Scientist: An arginine stands beside a row of hydrophobic strand residues at this site on CheW, a chemotaxis protein from Spirochaetota. Here is the target: MSEELKRYLTFSIQTETYGIAIEKIREIIRHEKITVLRDSANYLKGVINLRGSIIPIIDMKVKFGLEFQEYNDRTVFIIVELADSSSTQLIGLAVDNVFEVVNVKEDSIQPPPKIGLNKKGEYLHGIIRLQDDMAMLLNIDKILSTEEILTISQELNLNI

And here is the starting minibinder, 64 residues long: PPLSREERILRFIRRHRLRNSSHPVAQVPSRAERRRLYRELREEFGEDYPDVFRDFYREYLANQ

Here is the predicted structure of the unmutated complex.
């Protein structure tokens, strides 16, 4: 049986708890002013300049088909590394709040249900039980399709 | 010594939780407010209390 522990950062999008593997996270920052890109997908809020790097910011509420809400003091950008393309890319995920890092046995992760998750289910690695809650573990490399990643890269090259 | 990536993430989470608590830690406290805040932070964070408050207070002043 697997005894490997994986570490996940837990966070919220609206009322639901999600998790991302720590190994995918470069850093976490407070939200900051975003430079808006013209004619971009609605979930692509724009870019920020993080120590000289231009990082596209994806609004996770909008990506999940929910309405945008103005950012507040709890809003956080999670900077993640995508390795599903020909090169490693950094993107920022705007989420409503962050909670903690949890240790998870990989074999305790339940597979995602076949129904009831709608579009979110496409992005799930699995589901875990927390003390008084459940967390939906995201596979970050599936949140953006290859076509979406290419489109974002093209928009960045045209606007920088 | 430089902090590891995970240590930076954990430090961010502690500061984020402190900043968004019901206590006005983002303001420069008076002496009386500071004593109350220290007591509340110790009750909430335990052994992390001195480091969390010290780092948050220093960061707050640097960002005024």
């Amino acid at each position: 049986m697997s005894e490997e522990l994986k570490r996940y950062l837990t966070f919220s999008i609206q009322t639901e708890t999600y998790g991302i593997a720590i190994e995918k996270i470069r850093e976490i920052i407070r939200h900051e002013k975003i430079t808006v890109l013209r004619d971009s997908a609605n979930y692509l809020k724009g870019v920020i300049n993080l120590r000289g790097s231009i990082i596209p910011i994806i609004d996770m509420k909008v990506k999940f088909g929910l309405e945008f809400q103005e950012y507040n003091d709890r809003t956080v950008f999670i900077i993640v590394e995508l390795a599903d393309s020909s090169s490693t890319q950094l993107i920022g995920l705007a989420v409503d709040n962050v909670f903690e890092v949890v240790n998870v046995k990989e074999d305790s992760i339940q597979p995602p249900p076949k129904i009831g998750l709608n579009k979110k289910g496409e992005y799930l690695h699995g589901i875990i039980r927390l003390q008084d809650d459940m967390a939906m573990l995201l596979n970050i490399d599936k949140i953006l399709s290859t076509e979406e990643i290419l489109t974002i890269s093209q928009e960045l090259n045209l606007n920088i | 010594p430089p902090l590891s990536r995970e240590e930076r993430i954990l430090r961010f989470i502690r500061r984020h939780r402190l900043r968004n608590s019901s206590h006005p830690v983002a303001q420069v406290p008076s002496r009386a407010e500071r004593r109350r805040l220290y007591r509340e932070l110790r009750e909430e964070f335990g052994e992390d209390y001195p480091d969390v408050f010290r780092d948050f207070y220093r960061e707050y002043l640097a960002n005024q």

How do they meet?

Colleague: All the structures and outcomes here are computed, with nothing measured in a lab. That arginine is the target's Arg30. The binder lays its first helix across the strands beside it, with Ile9, Leu10, Phe12 and Ile13 on largely hydrophobic surface and charged or polar residues toward either end. The best design so far serves as the template for each variant.

Scientist: What happens with Arg19→Asn and Asn20→Asp in the binder?

Colleague: Predicted affinity is lower. Arg19 lies against the target's Arg30 despite their like charges, while Asn20 rests on the target's Asp73 and Arg74 and hydrogen-bonds to the Asp73 backbone. The variant has no reliable placement, so its contacts are unknown. A new negative charge beside Asp73 may be unwelcome, but the two changes can't be separated.

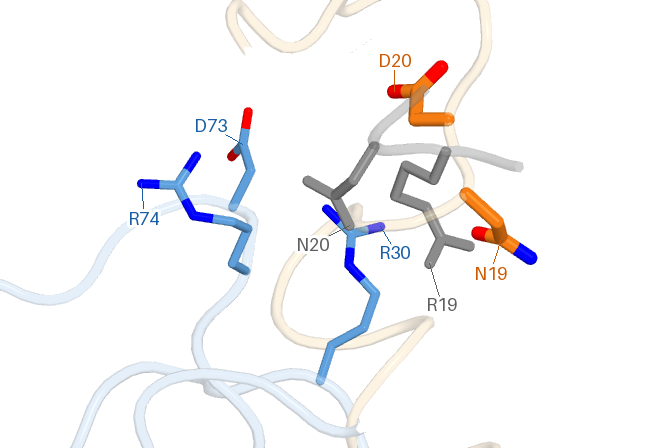
Arg19→Asn and Asn20→Asp on the template's pose near target Arg30, Asp73 and Arg74, with old side chains gray, new ones orange and target residues blue. The close-ups each come from a single predicted structure, whose polar contacts are dashed; the description keeps to bonds found in a majority of the models.

Scientist: And Glu6→Lys with Ile13→His?

Colleague: This variant is less likely to bind, by the model, and its docking is uncertain. Glu6 forms a salt bridge with the target's Arg7, which lysine would be expected to repel. Ile13 sits against the target's Leu9 and Glu100, where histidine offers a more polar surface. Either could be responsible.

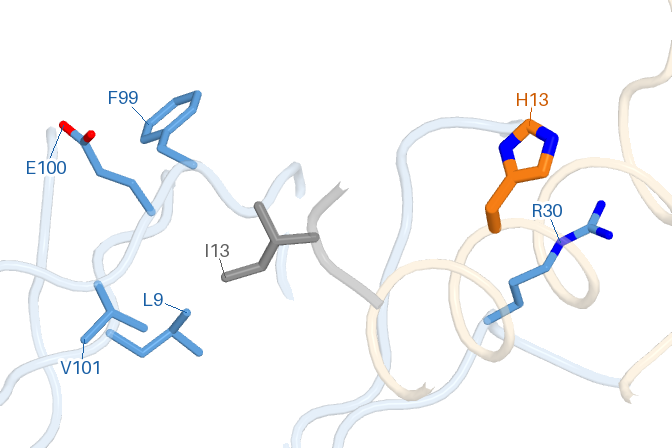
Ile13→His on the template's pose, near target Leu9, Phe99, Glu100 and Val101.

Scientist: What about Arg5→Tyr alone?

Colleague: It is predicted to destabilize the complex. Arg5 leans on the target's Arg26, and with tyrosine no dependable arrangement emerges. A stiff ring may fit this edge of the site less well than a long, flexible side chain.

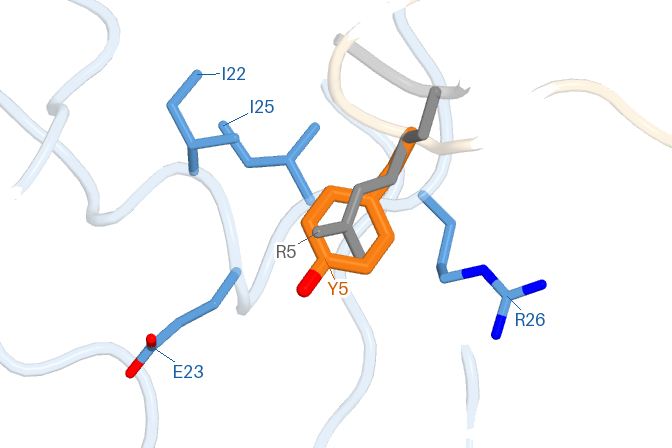
Arg5→Tyr beside target Ile22, Glu23, Ile25 and Arg26.

Scientist: Suppose Arg5→Glu is paired with Ile13→Tyr.

Colleague: The pair lowers predicted affinity. Glutamate might seem a natural partner for the target's Arg26, but the variant gives no trustworthy pose in which to look for that pairing. Tyrosine also puts a bulky ring where Ile13 meets the target's Leu9, which could mask any benefit.

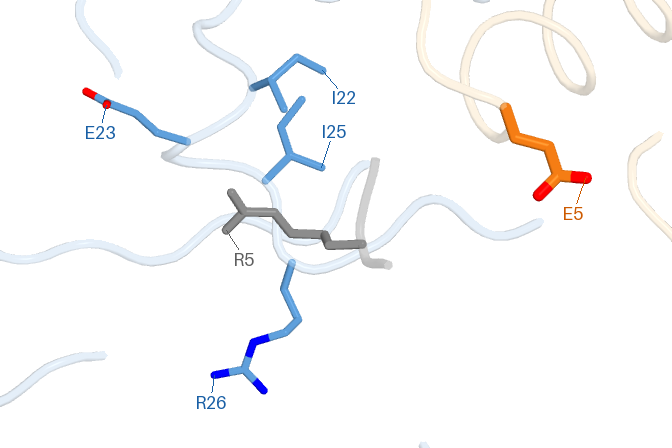
Arg5→Glu on the template's pose, near target Ile22, Glu23, Ile25 and Arg26.

Scientist: How do Arg8→Thr and Leu10→Met fare?

Colleague: By the model, binding becomes less likely. Arg8 only grazes the target's Arg26, and Leu10 rests on its Val101. The new contacts can't be read with confidence. Threonine favors helices less than arginine does, and methionine is more flexible than leucine, but this variant can't tell us which matters.

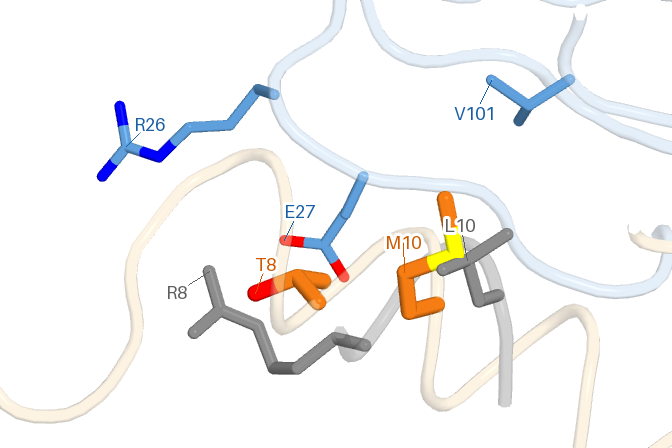
Arg8→Thr and Leu10→Met with target Arg26, Glu27 and Val101.

Scientist: What comes of Asn20→Leu and Pro24→Ala?

Colleague: Predicted affinity is much higher, and this becomes the template. Leu20 still lies on the target's Asp73 and Arg74. Asparagine's hydrogen bond to the Asp73 backbone goes, but the binder's Arg19 now bonds to that backbone, while Arg5 loses its contact with the target's Arg26. Position 24 has no lasting target contact before or after.

Leucine may suit the nonpolar stretches of those target side chains, and both new residues favor helices more than the old ones. Neither change can take the credit alone.

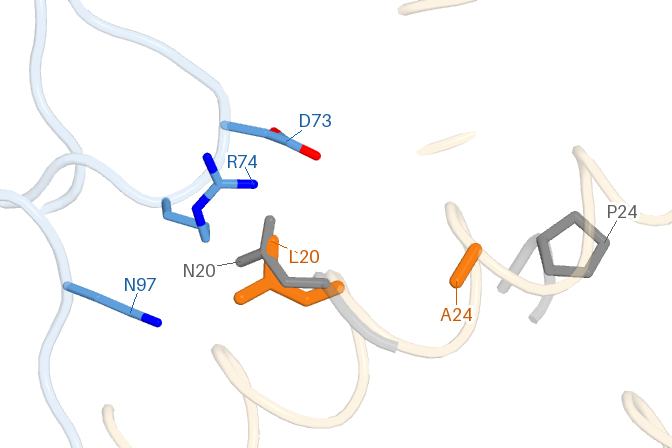
Asn20→Leu and Pro24→Ala with target Asp73, Arg74 and Asn97.

Scientist: What does Tyr57→Phe do, in the binder's third helix?

Colleague: It is predicted to destabilize the complex greatly, leaving no clear docking. Tyr57 has no sustained contact with the target, so the interface doesn't explain this. Only a hydroxyl is removed, and it may help hold the binder's own fold together.

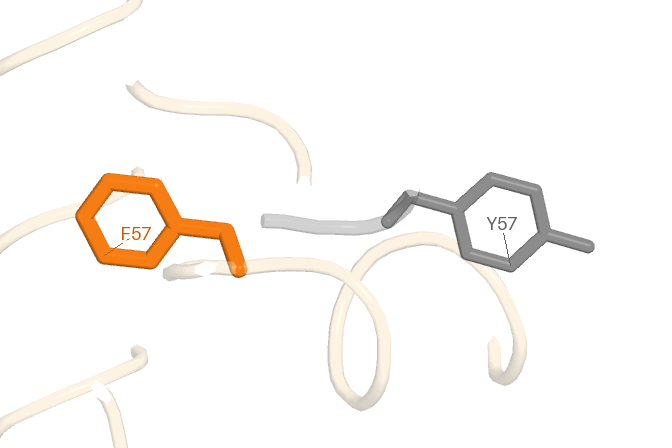
Tyr57→Phe on the template's pose, with no target residue close enough to draw.

Scientist: And the binder's Gln27→Glu?

Colleague: That makes binding more likely, by the model, so Glu27 joins the template. Neither residue keeps in touch with the target, and the contacts offer no explanation. One possibility is that a negative charge helps balance this arginine-rich binder.

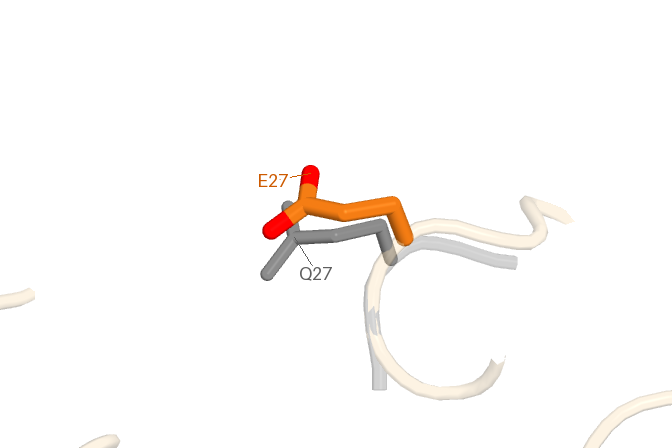
Binder Gln27→Glu, with no target residue in drawing range.

Scientist: How about Ala26→Ile together with Tyr49→Phe?

Colleague: Predicted affinity is far lower, and the binder's position becomes uncertain. Neither original residue steadily contacts the target, so any cause is probably indirect. Isoleucine could crowd the space around the binder's Ala26, or the third helix could miss the Tyr49 hydroxyl.

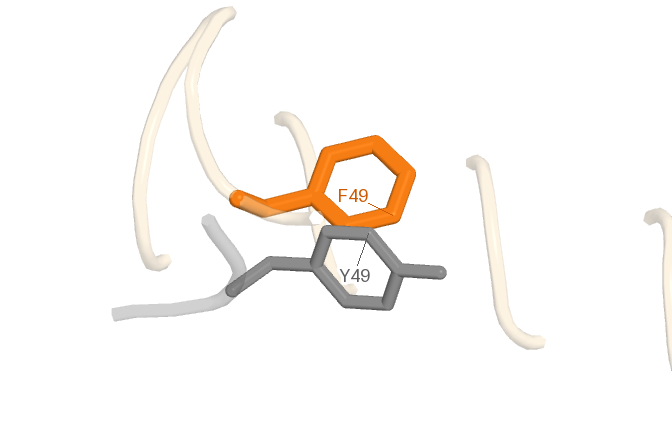
Tyr49→Phe on the template's pose, with no target residue nearby to show.

Scientist: What follows from the binder's Ser22→Leu and Tyr60→Trp?

Colleague: Together they are predicted to stabilize the complex, and both are carried forward. These positions, in the first and third helices, form no persistent target contacts before or after. Larger hydrophobic side chains might firm up the binder itself, though that is an inference and their shares are unknown.

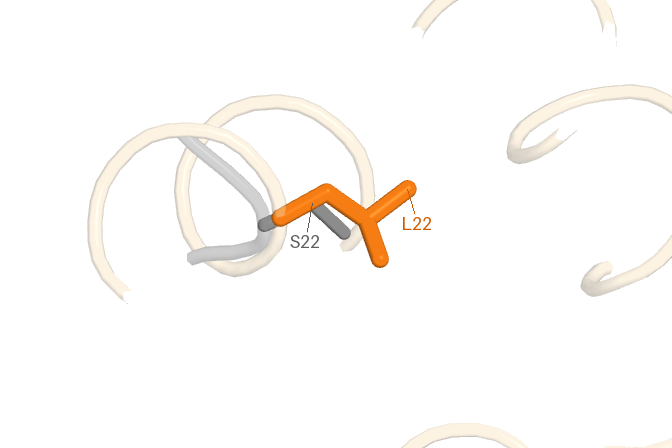
Binder Ser22→Leu, with no target residue near enough to appear.

Scientist: What is the effect of Glu59→Met?

Colleague: The variant is far less likely to bind, by the model, and has no convincing pose. In the template, Glu59 reaches from the third helix to form a salt bridge with the target's Arg30, which neutral methionine cannot do. That negative charge may matter especially because the binder's own Arg19 also sits close to Arg30.

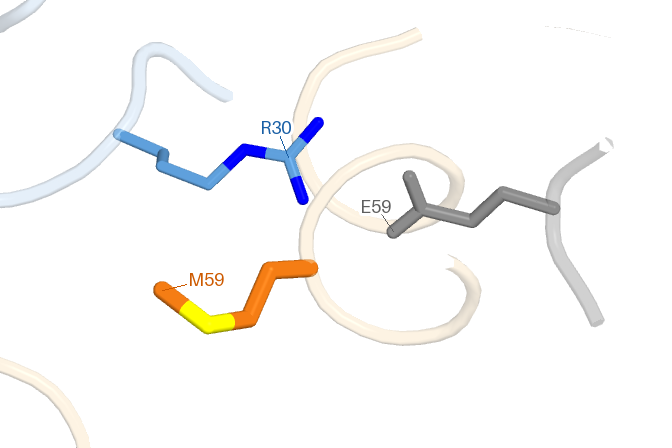
Glu59→Met on the template's pose, beside target Arg30.

Scientist: And Arg8→Met with His23→Phe?

Colleague: Predicted affinity comes out lower. The binder's Arg8 brushes the target's Arg26, and its His23 brushes Asp73, whereas neither replacement holds a target contact. The variant seems to trade light polar contacts for hydrophobic side chains that find no partner on CheW.

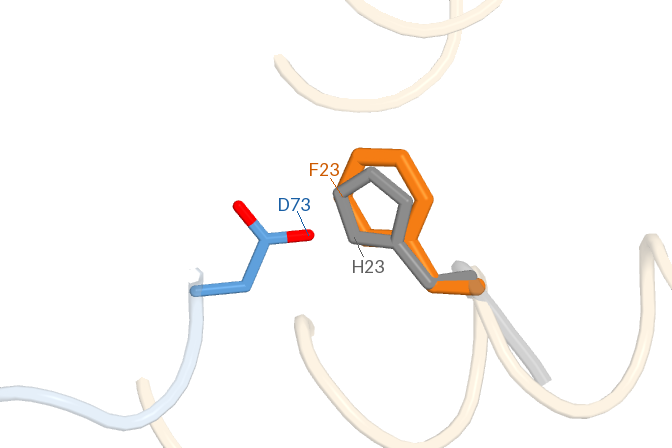
His23→Phe near target Asp73.

Scientist: What if the only change is Phe12→Ile?

Colleague: A large destabilization of the complex is predicted, with no settled placement. The Phe12 ring lies across the target's Ile28, Ile29, Arg30 and Val76, in the middle of the interface. Isoleucine is hydrophobic too, but is shorter and branched, and probably cannot cover the same surface.

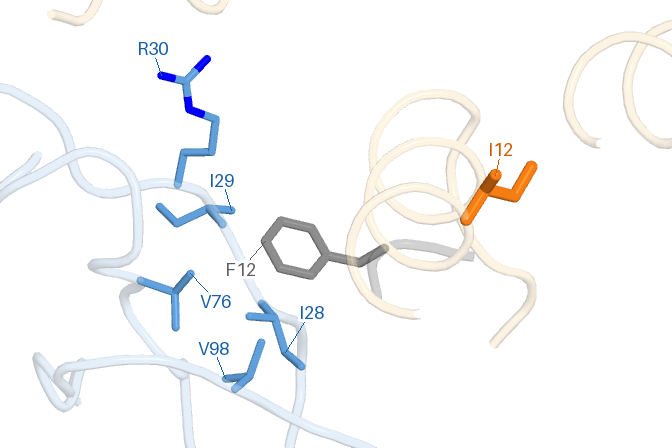
Phe12→Ile on the template's pose, among target Ile28, Ile29, Arg30, Val76 and Val98.

Scientist: Where do Glu6→Asp and Leu10→Tyr lead?

Colleague: To much lower predicted affinity, with the docking left unresolved. Aspartate keeps the charge of Glu6 but may be too short for the salt bridge with the target's Arg7. Tyrosine may be too bulky where Leu10 meets the target's Val101. The loss could come from either or both.

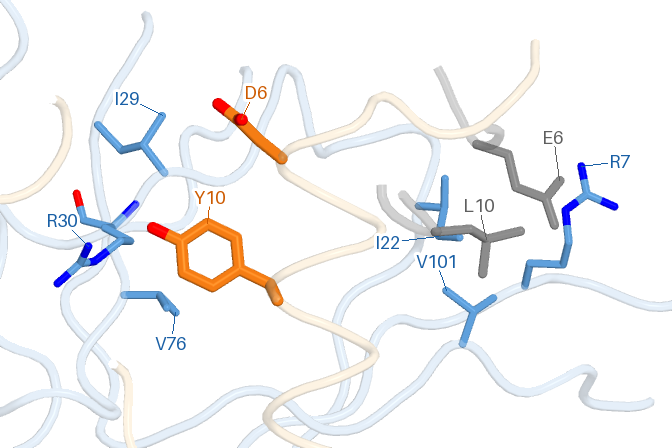
Glu6→Asp and Leu10→Tyr on the template's pose, with target residues including Arg7 and Val101.

Scientist: And Leu10→Met by itself?

Colleague: Predicted affinity is essentially unchanged, and the template keeps leucine. Methionine rests on the target's Val101 as leucine does, so a nonpolar chain of similar size appears sufficient. This points toward Arg8→Thr as the trouble in the earlier pair, although that variant had a different template.

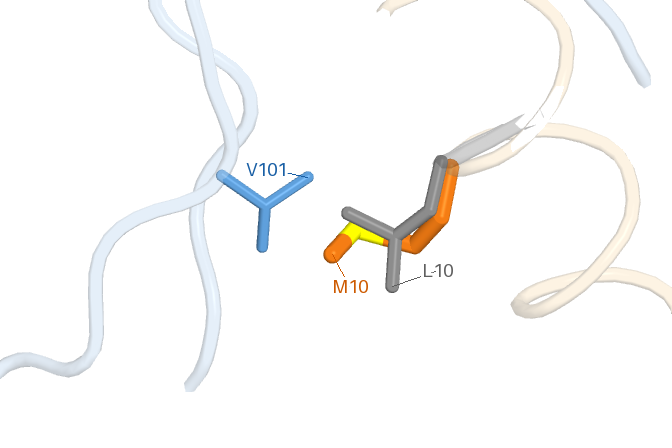
Leu10→Met beside target Val101.

Scientist: What about Arg35→Ile, in the second helix?

Colleague: By the model, it makes binding much less likely. Neither side chain has a stable contact with the target, yet the binder shifts, and its Arg5 loses a hydrogen bond that it makes to the target's Ile25 backbone in the template. Arg35 may support the arrangement of the binder's helices, though the contacts don't show how.

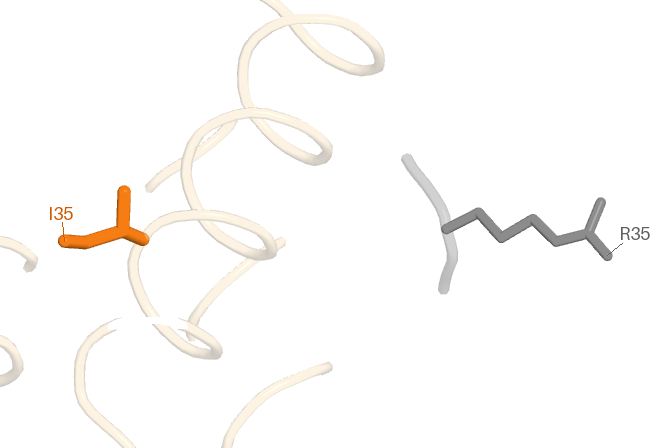
Arg35→Ile with the template laid onto the variant's pose and no target residue close enough to draw.

Scientist: How does the binder's Ile9→Val turn out?

Colleague: It is predicted to destabilize the complex severely, and no pose is well supported. Ile9 nestles against the target's Ile22, Ile25 and Ile28. Valine is just one carbon smaller, which suggests that this hydrophobic patch needs the full reach of isoleucine.

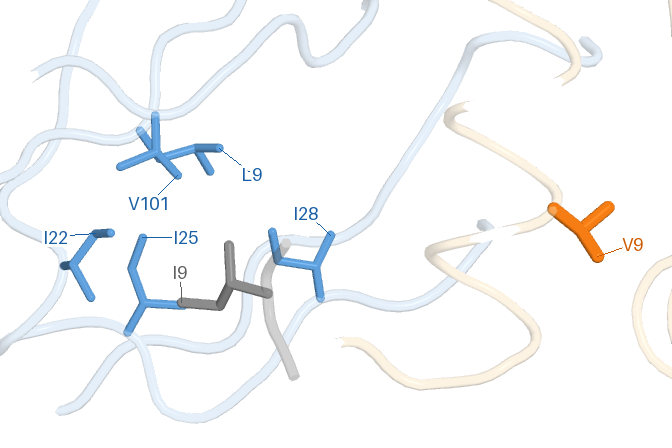
Binder Ile9→Val on the template's pose, among target Leu9, Ile22, Ile25, Ile28 and Val101.

Scientist: Which design is best overall?

Colleague: The one carrying Asn20→Leu, Ser22→Leu, Pro24→Ala, Gln27→Glu and Tyr60→Trp: PPLSREERILRFIRRHRLRLSLHAVAEVPSRAERRRLYRELREEFGEDYPDVFRDFYREWLANQ

Its predicted affinity is far higher than that of the starting design, and its interface is modelled with confidence. Of the changed residues, only Leu20 steadily touches the target.

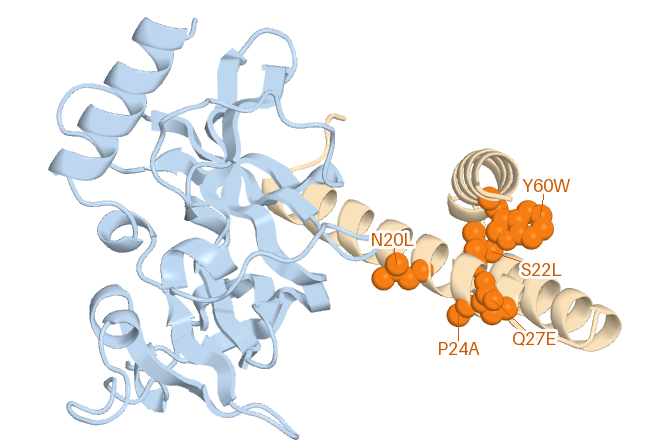
The whole final complex, with the target pale blue, the binder pale orange and side chains that differ from the start as orange spheres.

Scientist: So what does this target want from a binder?

Colleague: The predictions favor a helix with closely fitted hydrophobic side chains: isoleucine at binder position 9 for the target's Ile22, Ile25 and Ile28, and a phenylalanine ring at 12 for the patch around Ile29 and Val76. Leucine or methionine serves at 10, against the target's Val101. Ile13 covers the target's Leu9 and Leu20 lies on its Asp73 and Arg74, though those positions were changed only in pairs.

Around that core, they favor glutamates at binder positions 59 and 6, facing the target's Arg30 and Arg7. The binder's Arg5, Arg17 and Arg19 hydrogen-bond to the target backbone at Ile25, Phe99 and Asp73 respectively, and its His16 bonds to Asn97, although positions 16 and 17 were never varied.

They argue against shrinking Ile9 or Phe12, removing the charge opposite Arg30, or putting tyrosine at position 5. They also caution against treating residues away from the interface as free to change, since replacing the binder's Arg35 or Tyr57 sharply lowers predicted affinity.